# Tuning a nanobody against a bacterial DUF503 domain-containing protein

The surface this nanobody covers on its target, a bacterial DUF503 domain-containing protein, is a helix lying beside a β-strand. The strand offers backbone groups for hydrogen bonding, aliphatic side chains form a hydrophobic patch between the two elements, and charged and polar residues line the rim. Every structure and outcome here is a computed prediction, and none comes from an experiment.

Target sequence: MIVGVQIELFLPACQNLKEKRAIVKSLIAKLRSRFNVSAAEVAYYEQWQRTVLGIAAVANEMSFLQQEMQAVVRFVENHPDAELIRVDTEYYE

Starting nanobody (VHH): QLQLVESGGGLVQAGGSMRLSCAASRNIAGSSVGWHRQAPGKQRELVAKIFEGGINYADSVKGRFTISRDNTKNTVYLQMNSLKVEDTAVYYCAAFSWDDLRLYWGQGTQVTVSS

A model of the two together, with the target as the first chain:
Amino acid sequence: MIVGVQIELFLPACQNLKEKRAIVKSLIAKLRSRFNVSAAEVAYYEQWQRTVLGIAAVANEMSFLQQEMQAVVRFVENHPDAELIRVDTEYYE
Amino acid sequence: QLQLVESGGGLVQAGGSMRLSCAASRNIAGSSVGWHRQAPGKQRELVAKIFEGGINYADSVKGRFTISRDNTKNTVYLQMNSLKVEDTAVYYCAAFSWDDLRLYWGQGTQVTVSS
Repeated sequence: MIVGVQIELFLPACQNLKEKRAIVKSLIAKLRSRFNVSAAEVAYYEQWQRTVLGIAAVANEMSFLQQEMQAVVRFVENHPDAELIRVDTEYYE
Repeated sequence: QLQLVESGGGLVQAGGSMRLSCAASRNIAGSSVGWHRQAPGKQRELVAKIFEGGINYADSVKGRFTISRDNTKNTVYLQMNSLKVEDTAVYYCAAFSWDDLRLYWGQGTQVTVSS
């Protein structure tokens, strides 16, 4: 089973594109380190205060994927530099 | 589908205090709720956020502002003390709904701090 998640974020303290890219890079690295996921920025590359993270995982149980993605979203929610705007999830069996 | 209504804004002298309220149309216990502000000609910024993991404040308001929630009234508050002219902005309440996985916004309330 495969899950894909898109997390749209607001970066309220960000003041320039260099600062935004540092925040996004740090988030992606923490996600990869903390969870067994693939992660990348997938939209709004040139906007200072907006991004979409694409996240994917694979496992053999749906309940595990659901729990892991909830933990991923909670982890991003707790990040001081980012605010959740929207989370879209797709499952592939 | 989640509605948020801010109240409590107005005119206040520098050094004064004001309390903003954000009333939600549905249960928001466990939801992340934040106060944002936008001054004329500036981008919207987060002021304070309350969520299950704790509370975050912008550095510019630490020690002066306090966010709290009353789950029995589905209401989040922003207590603003030692107000400065720089705090003048439209203040917006925003709540992330775990049911919808969407952020919802209120219409905003004007706070004006006069010297």

Residues are numbered sequentially along each chain, without an antibody numbering scheme. In the starting model, the binder's CDR3 pairs with the target's strand at Ile85 and Val87 and reaches across to the helix. CDR1 and CDR2 meet the helix around Arg74, Glu77 and Asn78, while framework residues cover the target's Phe10, Pro12 and Glu83. Each mutant is built on and compared with the current lead, initially the starting design.

## G53E+L101I

The binder's Gly53, in CDR2, only grazes the target's Asn78. Leu101, in CDR3, rests against the target's Val87, and their backbones share a hydrogen bond. The computed verdict on this pair is strongly destabilizing for binding, so it is dropped. No reliable pose emerges, and the loss cannot be assigned to either substitution.

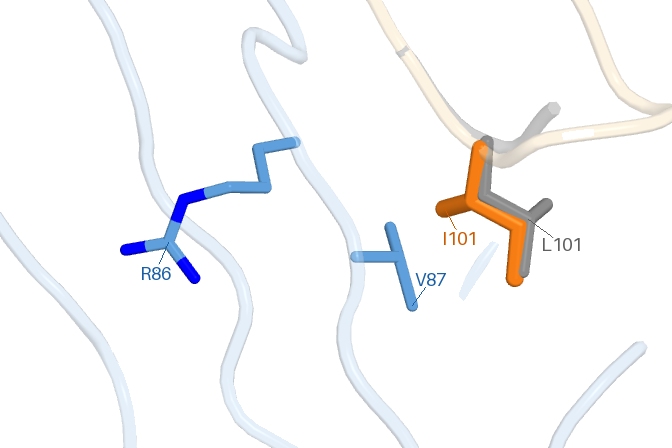
L101I is overlaid on the earlier pose beside the target's Arg86 and Val87, with the old side chain gray, the new one orange and target residues blue. Dashes in these pictures mark polar contacts in a single prediction; the discussion ignores those that don't recur across predictions.

## D100E

Asp100 sits in the binder's CDR3 and has no consistent contact with the target. D100E is predicted to be roughly affinity-neutral, and the current lead stays. Glutamate finds no steady partner either, so lengthening the side chain while keeping its charge probably changes little at the interface.

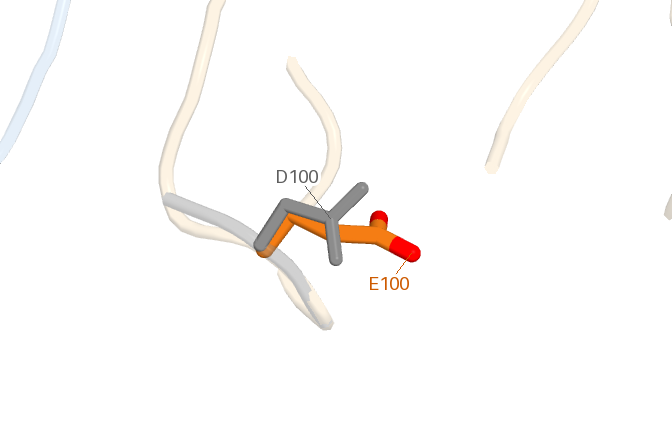
D100E is shown with no target residue near enough to draw.

## G53L+L103V

Binder Gly53 lies at the edge of the target's Asn78, while CDR3's Leu103 leans on the target's Ile85 and pairs with its backbone. In the prediction, G53L+L103V makes for a far worse binder. The complex cannot be placed with confidence. A shorter, β-branched valine may cover Ile85 poorly, though the added bulk at position 53 could also contribute.

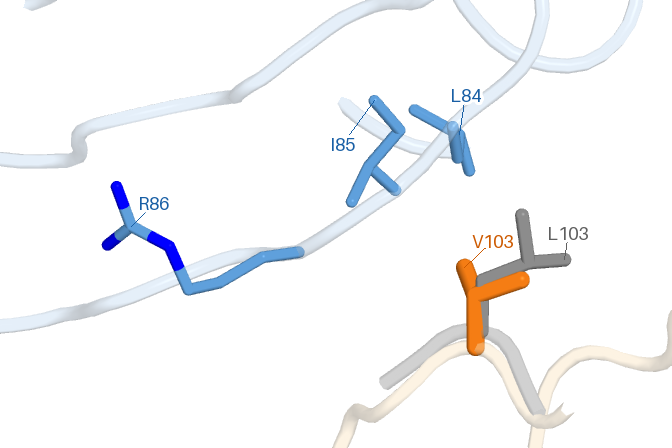
L103V is overlaid on the earlier pose near the target's Leu84, Ile85 and Arg86.

## G53I+W98S

Here the binder's Gly53, next to target Asn78, changes together with CDR3's Trp98, which lies across Val73, Arg74 and Glu77 of the target helix. Predicted affinity falls sharply relative to the current lead, leaving no trustworthy pose. Trading a broad indole for a small hydroxyl group is a plausible cause, but this pair does not isolate it.

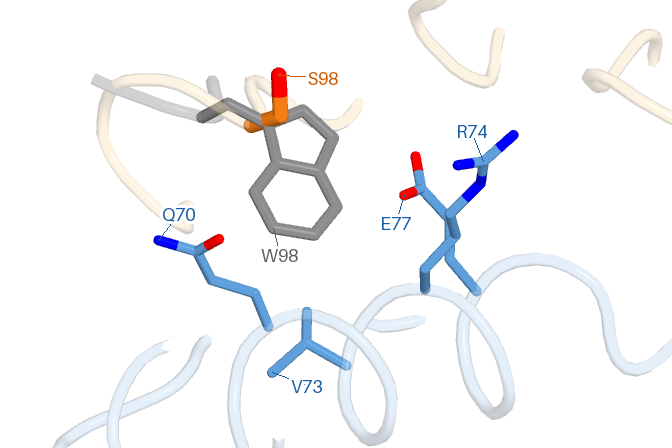
W98S is shown with the target's Gln70, Val73, Arg74 and Glu77.

## S32R

Ser32, in the binder's CDR1, sits against the target's Glu77. With S32R engineered in, the target is expected to find the nanobody a looser partner. Arginine touches Glu77 and Glu83, making a backbone hydrogen bond with the former and a salt bridge with the latter. Meanwhile, the binder's Lys49 moves its hydrogen bond from the backbone of target Glu77 to that of His79. The new salt bridge may not repay the cost of desolvating a long side chain and rearranging its neighbors.

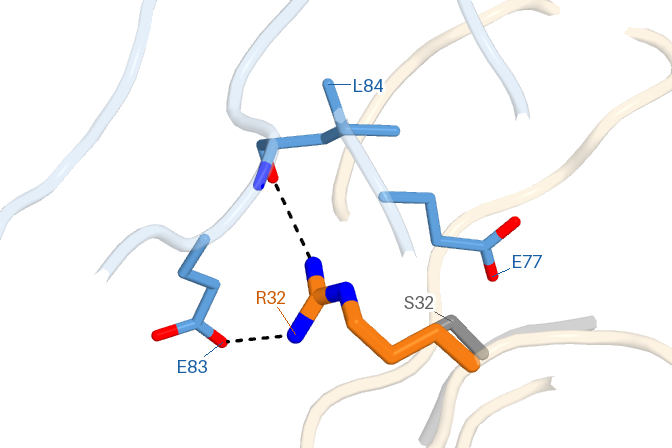
S32R is shown with the target's Glu77, Glu83 and Leu84.

## L103I

Binder Leu103 contacts the target's Ile85 and forms a main-chain hydrogen bond with it. L103I is modelled as heavily destabilizing for binding, and no dependable pose remains. Isoleucine matches leucine in size and is similarly hydrophobic, so shape is the likely issue: a branch next to the backbone may disturb the fit against the strand.

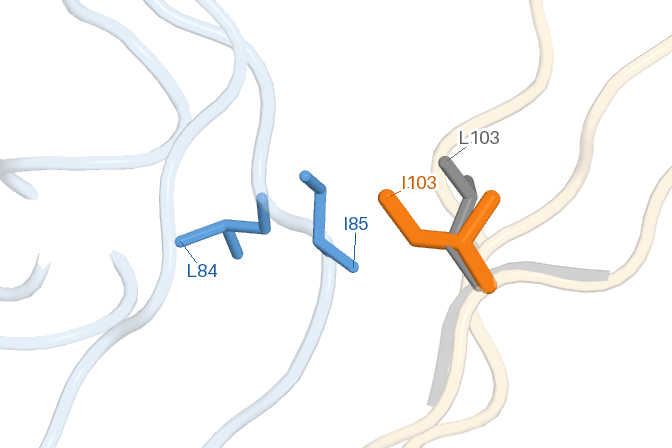
L103I is overlaid on the earlier pose beside the target's Leu84 and Ile85.

## W98E

The binder's Trp98, which covers target Val73, Arg74 and Glu77, now changes alone. W98E is a strongly affinity-reducing change in the prediction, with no convincing bound arrangement. Glutamate could in principle pair with Arg74, but it removes the aromatic surface and brings negative charge near Val73 and Glu77, which probably costs more.

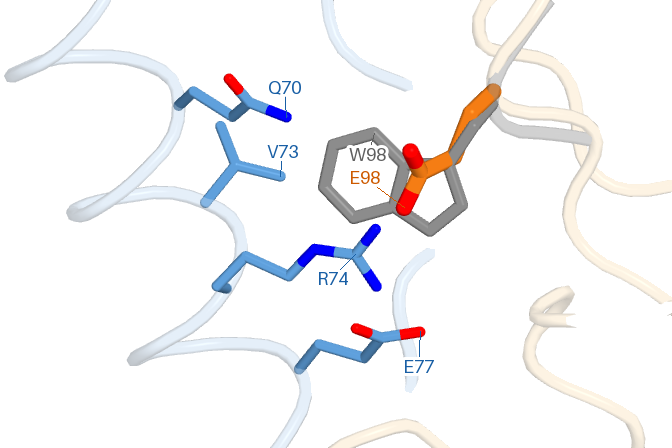
W98E is overlaid on the earlier pose with the target's Gln70, Val73, Arg74 and Glu77.

## E52W

Glu52, in the binder's CDR2, forms a salt bridge with the target's Arg74. E52W is predicted to make a much worse binder, and its placement on the target is uncertain. The charge pair may be an important anchor, although the bulk of tryptophan could be a problem in itself.

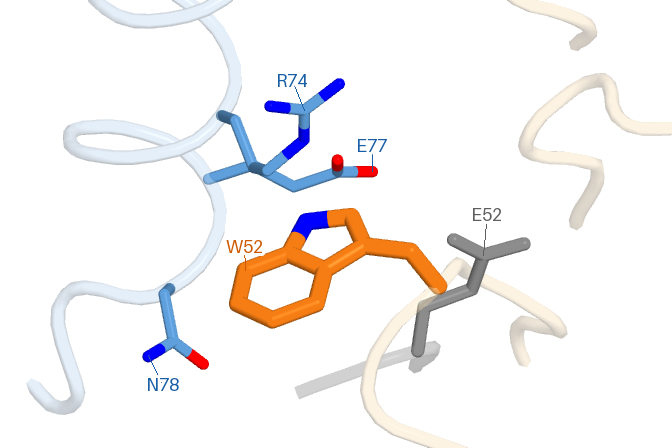
E52W is shown with the target's Arg74, Glu77 and Asn78.

## F51L+L101F

The binder's Phe51, in CDR2, rests on target Asn78, and its Leu101 lies against target Val87. Computed affinity decreases relative to the current lead. Leu51 now touches the target's Glu77, to which binder Ser32 gains a hydrogen bond, while Phe101 keeps both the packing and the backbone bond with Val87. These contacts do not explain the decline or show which substitution causes it.

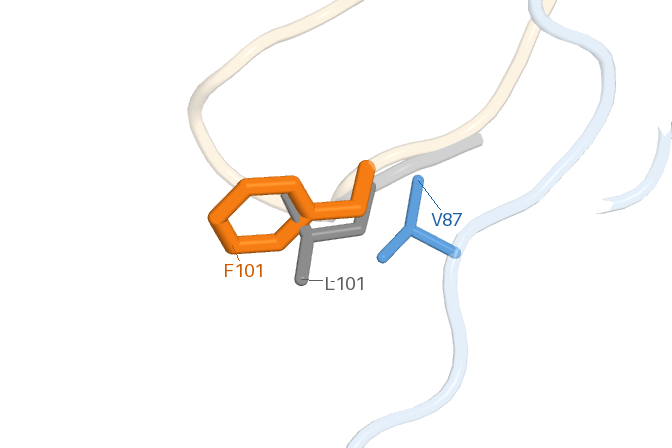
L101F is shown beside the target's Val87.

## L101K

Binder Leu101 meets the target's Val87 through packing and a backbone hydrogen bond. With L101K, the target is expected to find an essentially unchanged partner, and the current lead keeps leucine. Lysine preserves both interactions, presumably because its methylene chain can stand in for leucine in this pose.

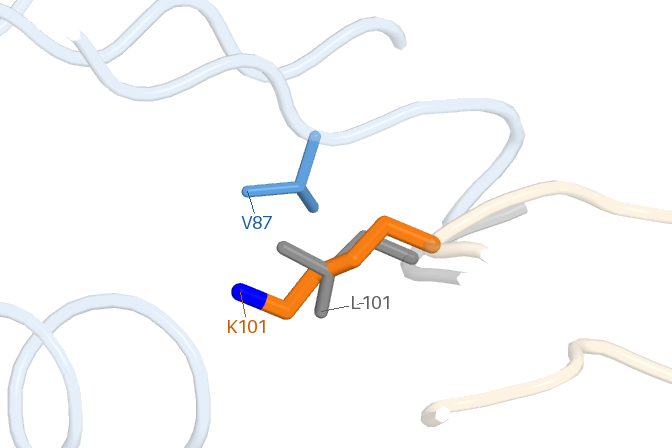
L101K is shown next to the target's Val87.

## F51D

The ring of binder Phe51 lies against Asn78 on the target helix. The predicted verdict for F51D is severely destabilizing for binding. There is no reliable pose to inspect, but a negative charge close to the target's Glu77 and the binder's own Glu52 may be repelled.

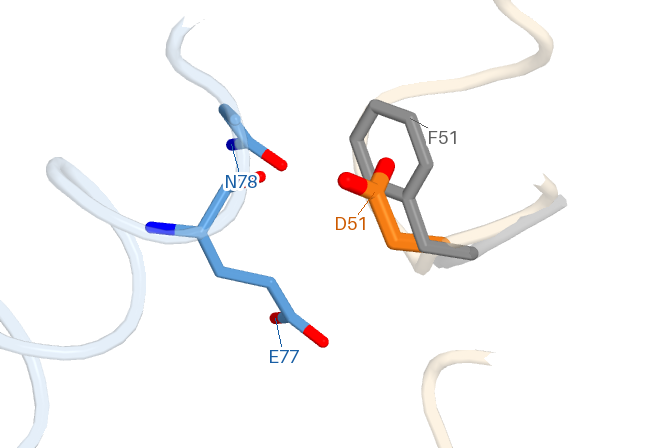
F51D is overlaid on the earlier pose near the target's Glu77 and Asn78.

## G53R+L103H

Binder Gly53 just brushes target Asn78, and binder Leu103 holds the target strand at Ile85. G53R+L103H is computed to reduce affinity greatly, and the mutant has no well-defined pose. The two effects cannot be separated, though a poor fit for polar histidine would agree with the sensitivity seen in L103I.

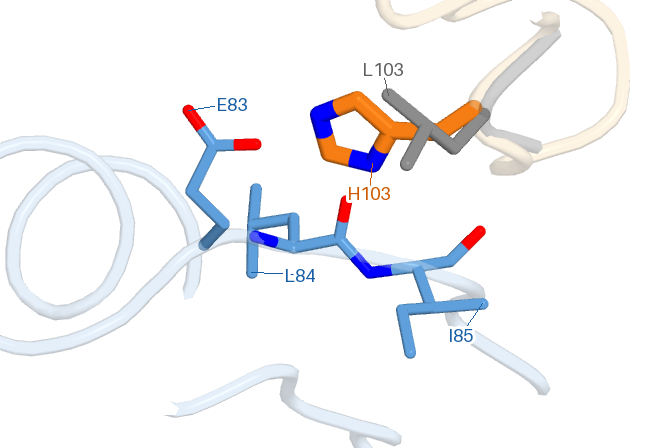
L103H is overlaid on the earlier pose with the target's Glu83, Leu84 and Ile85.

## W98F

The indole of binder Trp98 spans the target's Val73, Arg74 and Glu77. W98F makes for a worse binder in the model. Phenylalanine reaches the same residues, and binder Ser32 gains a hydrogen bond to Glu77. The loss is milder than with glutamate, suggesting that a smaller ring supplies part of the coverage that tryptophan provides.

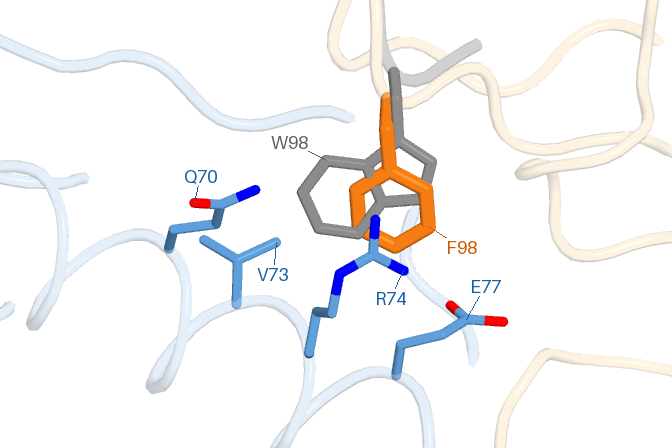
W98F is shown with the target's Gln70, Val73, Arg74 and Glu77.

## F96Y

Phe96, in the binder's CDR3, presses on the target's hydrophobic Leu84 and Val87. With F96Y, predicted affinity drops far below that of the current lead, and no credible pose is found. Tyrosine adds only a hydroxyl, so this spot probably lacks either the room or a hydrogen-bond partner for it.

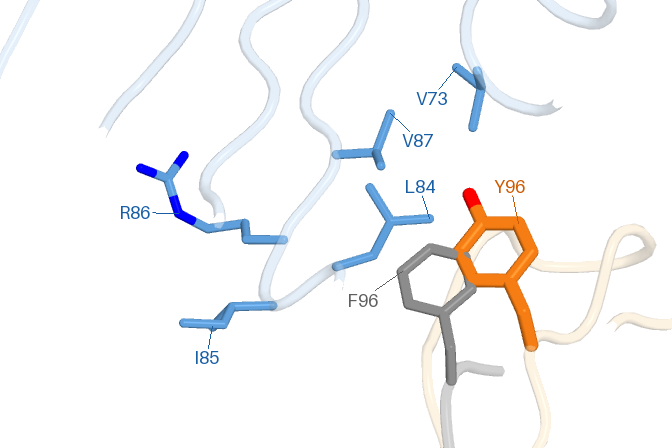
F96Y is shown with the target's Val73, Leu84, Ile85, Arg86 and Val87.

## G53E+F96L

Binder Gly53 scarcely reaches target Asn78, while binder Phe96 sits on target Leu84 and Val87. With G53E+F96L, the target is predicted to find a far tighter partner, and this mutant becomes the current lead.

Glu53 rests against Asn78, Leu96 contacts the target's Val73 and Val87, and the pose shifts. The binder's Trp98 gains a backbone hydrogen bond with target Gln70. At target Glu77, binder Phe51 gains packing and Ser32 trades packing for a hydrogen bond. In the framework, His36 loses its hydrogen bond to target Glu83, and Leu46 leaves target Pro12.

A smaller hydrophobic residue at 96 may let CDR3 settle differently between helix and strand. Neither substitution is tested alone, however, so the credit belongs to the pair.

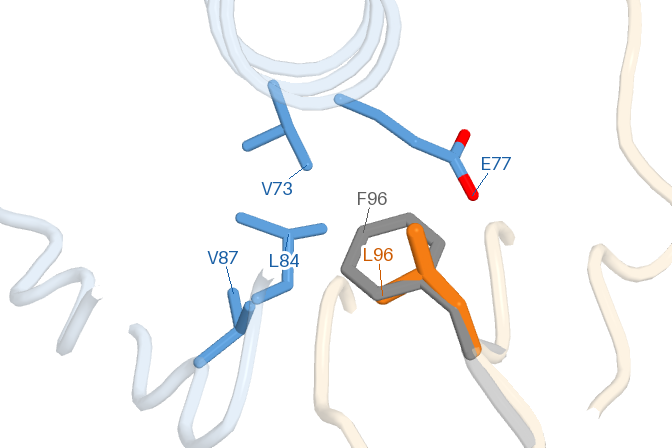
F96L is shown with the old binder overlaid on the new pose, near the target's Val73, Glu77, Leu84 and Val87.

## F51N

In the current lead, binder Phe51 lies against the target's Glu77. F51N is computed to be about neutral for binding and is not carried forward. Asparagine hydrogen-bonds to the target's Asn78, which may offset the lost ring contact. The contrast with F51D suggests that a neutral amide suits this spot better than a carboxylate, although the two are tested on different leads.

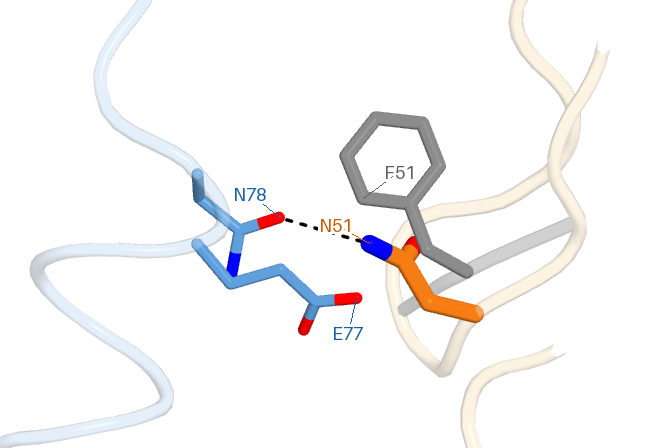
F51N is shown with the target's Glu77 and Asn78.

## L101I

In the shifted pose, binder Leu101 sits among the target's Met69, Gln70, Val73 and Thr89, with a backbone hydrogen bond to Thr89. L101I is predicted to be affinity-enhancing and joins the current lead. Isoleucine has the same partners, so the contacts alone do not explain the gain, though its shape may fit them more closely.

G53E+L101I is strongly unfavorable in the starting design, yet both substitutions are accommodated once position 96 is leucine. A result on one background need not carry over to another.

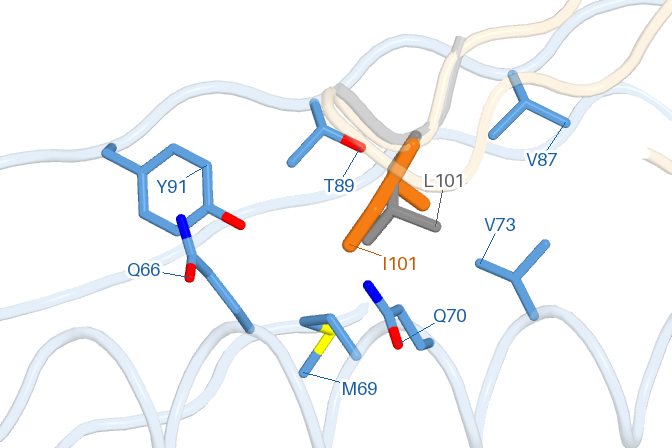
L101I is shown with the target's Gln66, Met69, Gln70, Val73, Val87, Thr89 and Tyr91.

## The resulting design and what the target favors

The best design overall is G53E+F96L+L101I, with a confidently modelled interface and far better predicted binding than the start.

Final sequence: QLQLVESGGGLVQAGGSMRLSCAASRNIAGSSVGWHRQAPGKQRELVAKIFEEGINYADSVKGRFTISRDNTKNTVYLQMNSLKVEDTAVYYCAALSWDDIRLYWGQGTQVTVSS

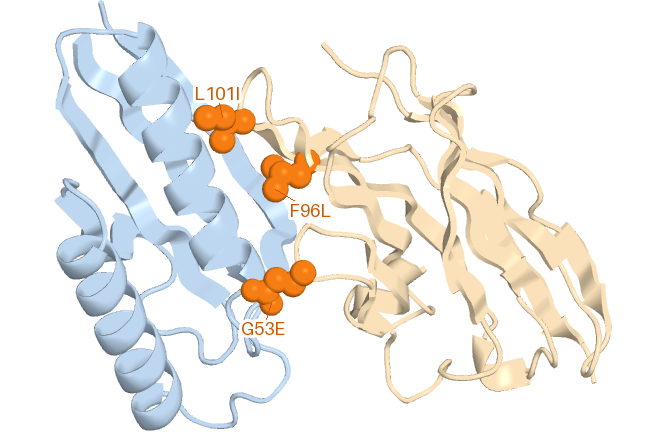
The final complex is shown with the target pale blue, the binder pale orange and the side chains that differ from the start as orange spheres.

The predictions favor a hydrophobic CDR3 that bridges helix and strand. That means leucine at binder position 96 against the target's Val73 and Val87, tryptophan at 98 along the helix and, in this pose, isoleucine at 101 between the helix and target Thr89. Backbone bonding secures the strand: binder Leu103 now pairs with target Val87 while covering Leu84 through Val87, and binder Trp105 hydrogen-bonds to the backbone of target Ile85.

At the rim, the favored design keeps salt bridges from binder Glu52 to target Arg74 and from binder Arg102 to target Asp88. The binder's Ser32 and Lys49 hydrogen-bond to target Glu77, and its Glu53 lies against target Asn78. Binder position 51 accepts phenylalanine or asparagine, and position 100 takes either acidic residue in the starting design.

On the starting background, the predictions argue against shrinking or charging the binder's Trp98, adding a hydroxyl to Phe96, introducing β-branching at 103, or placing aspartate at 51, tryptophan at 52 or arginine at 32. Those preferences are worth checking again whenever the pose moves.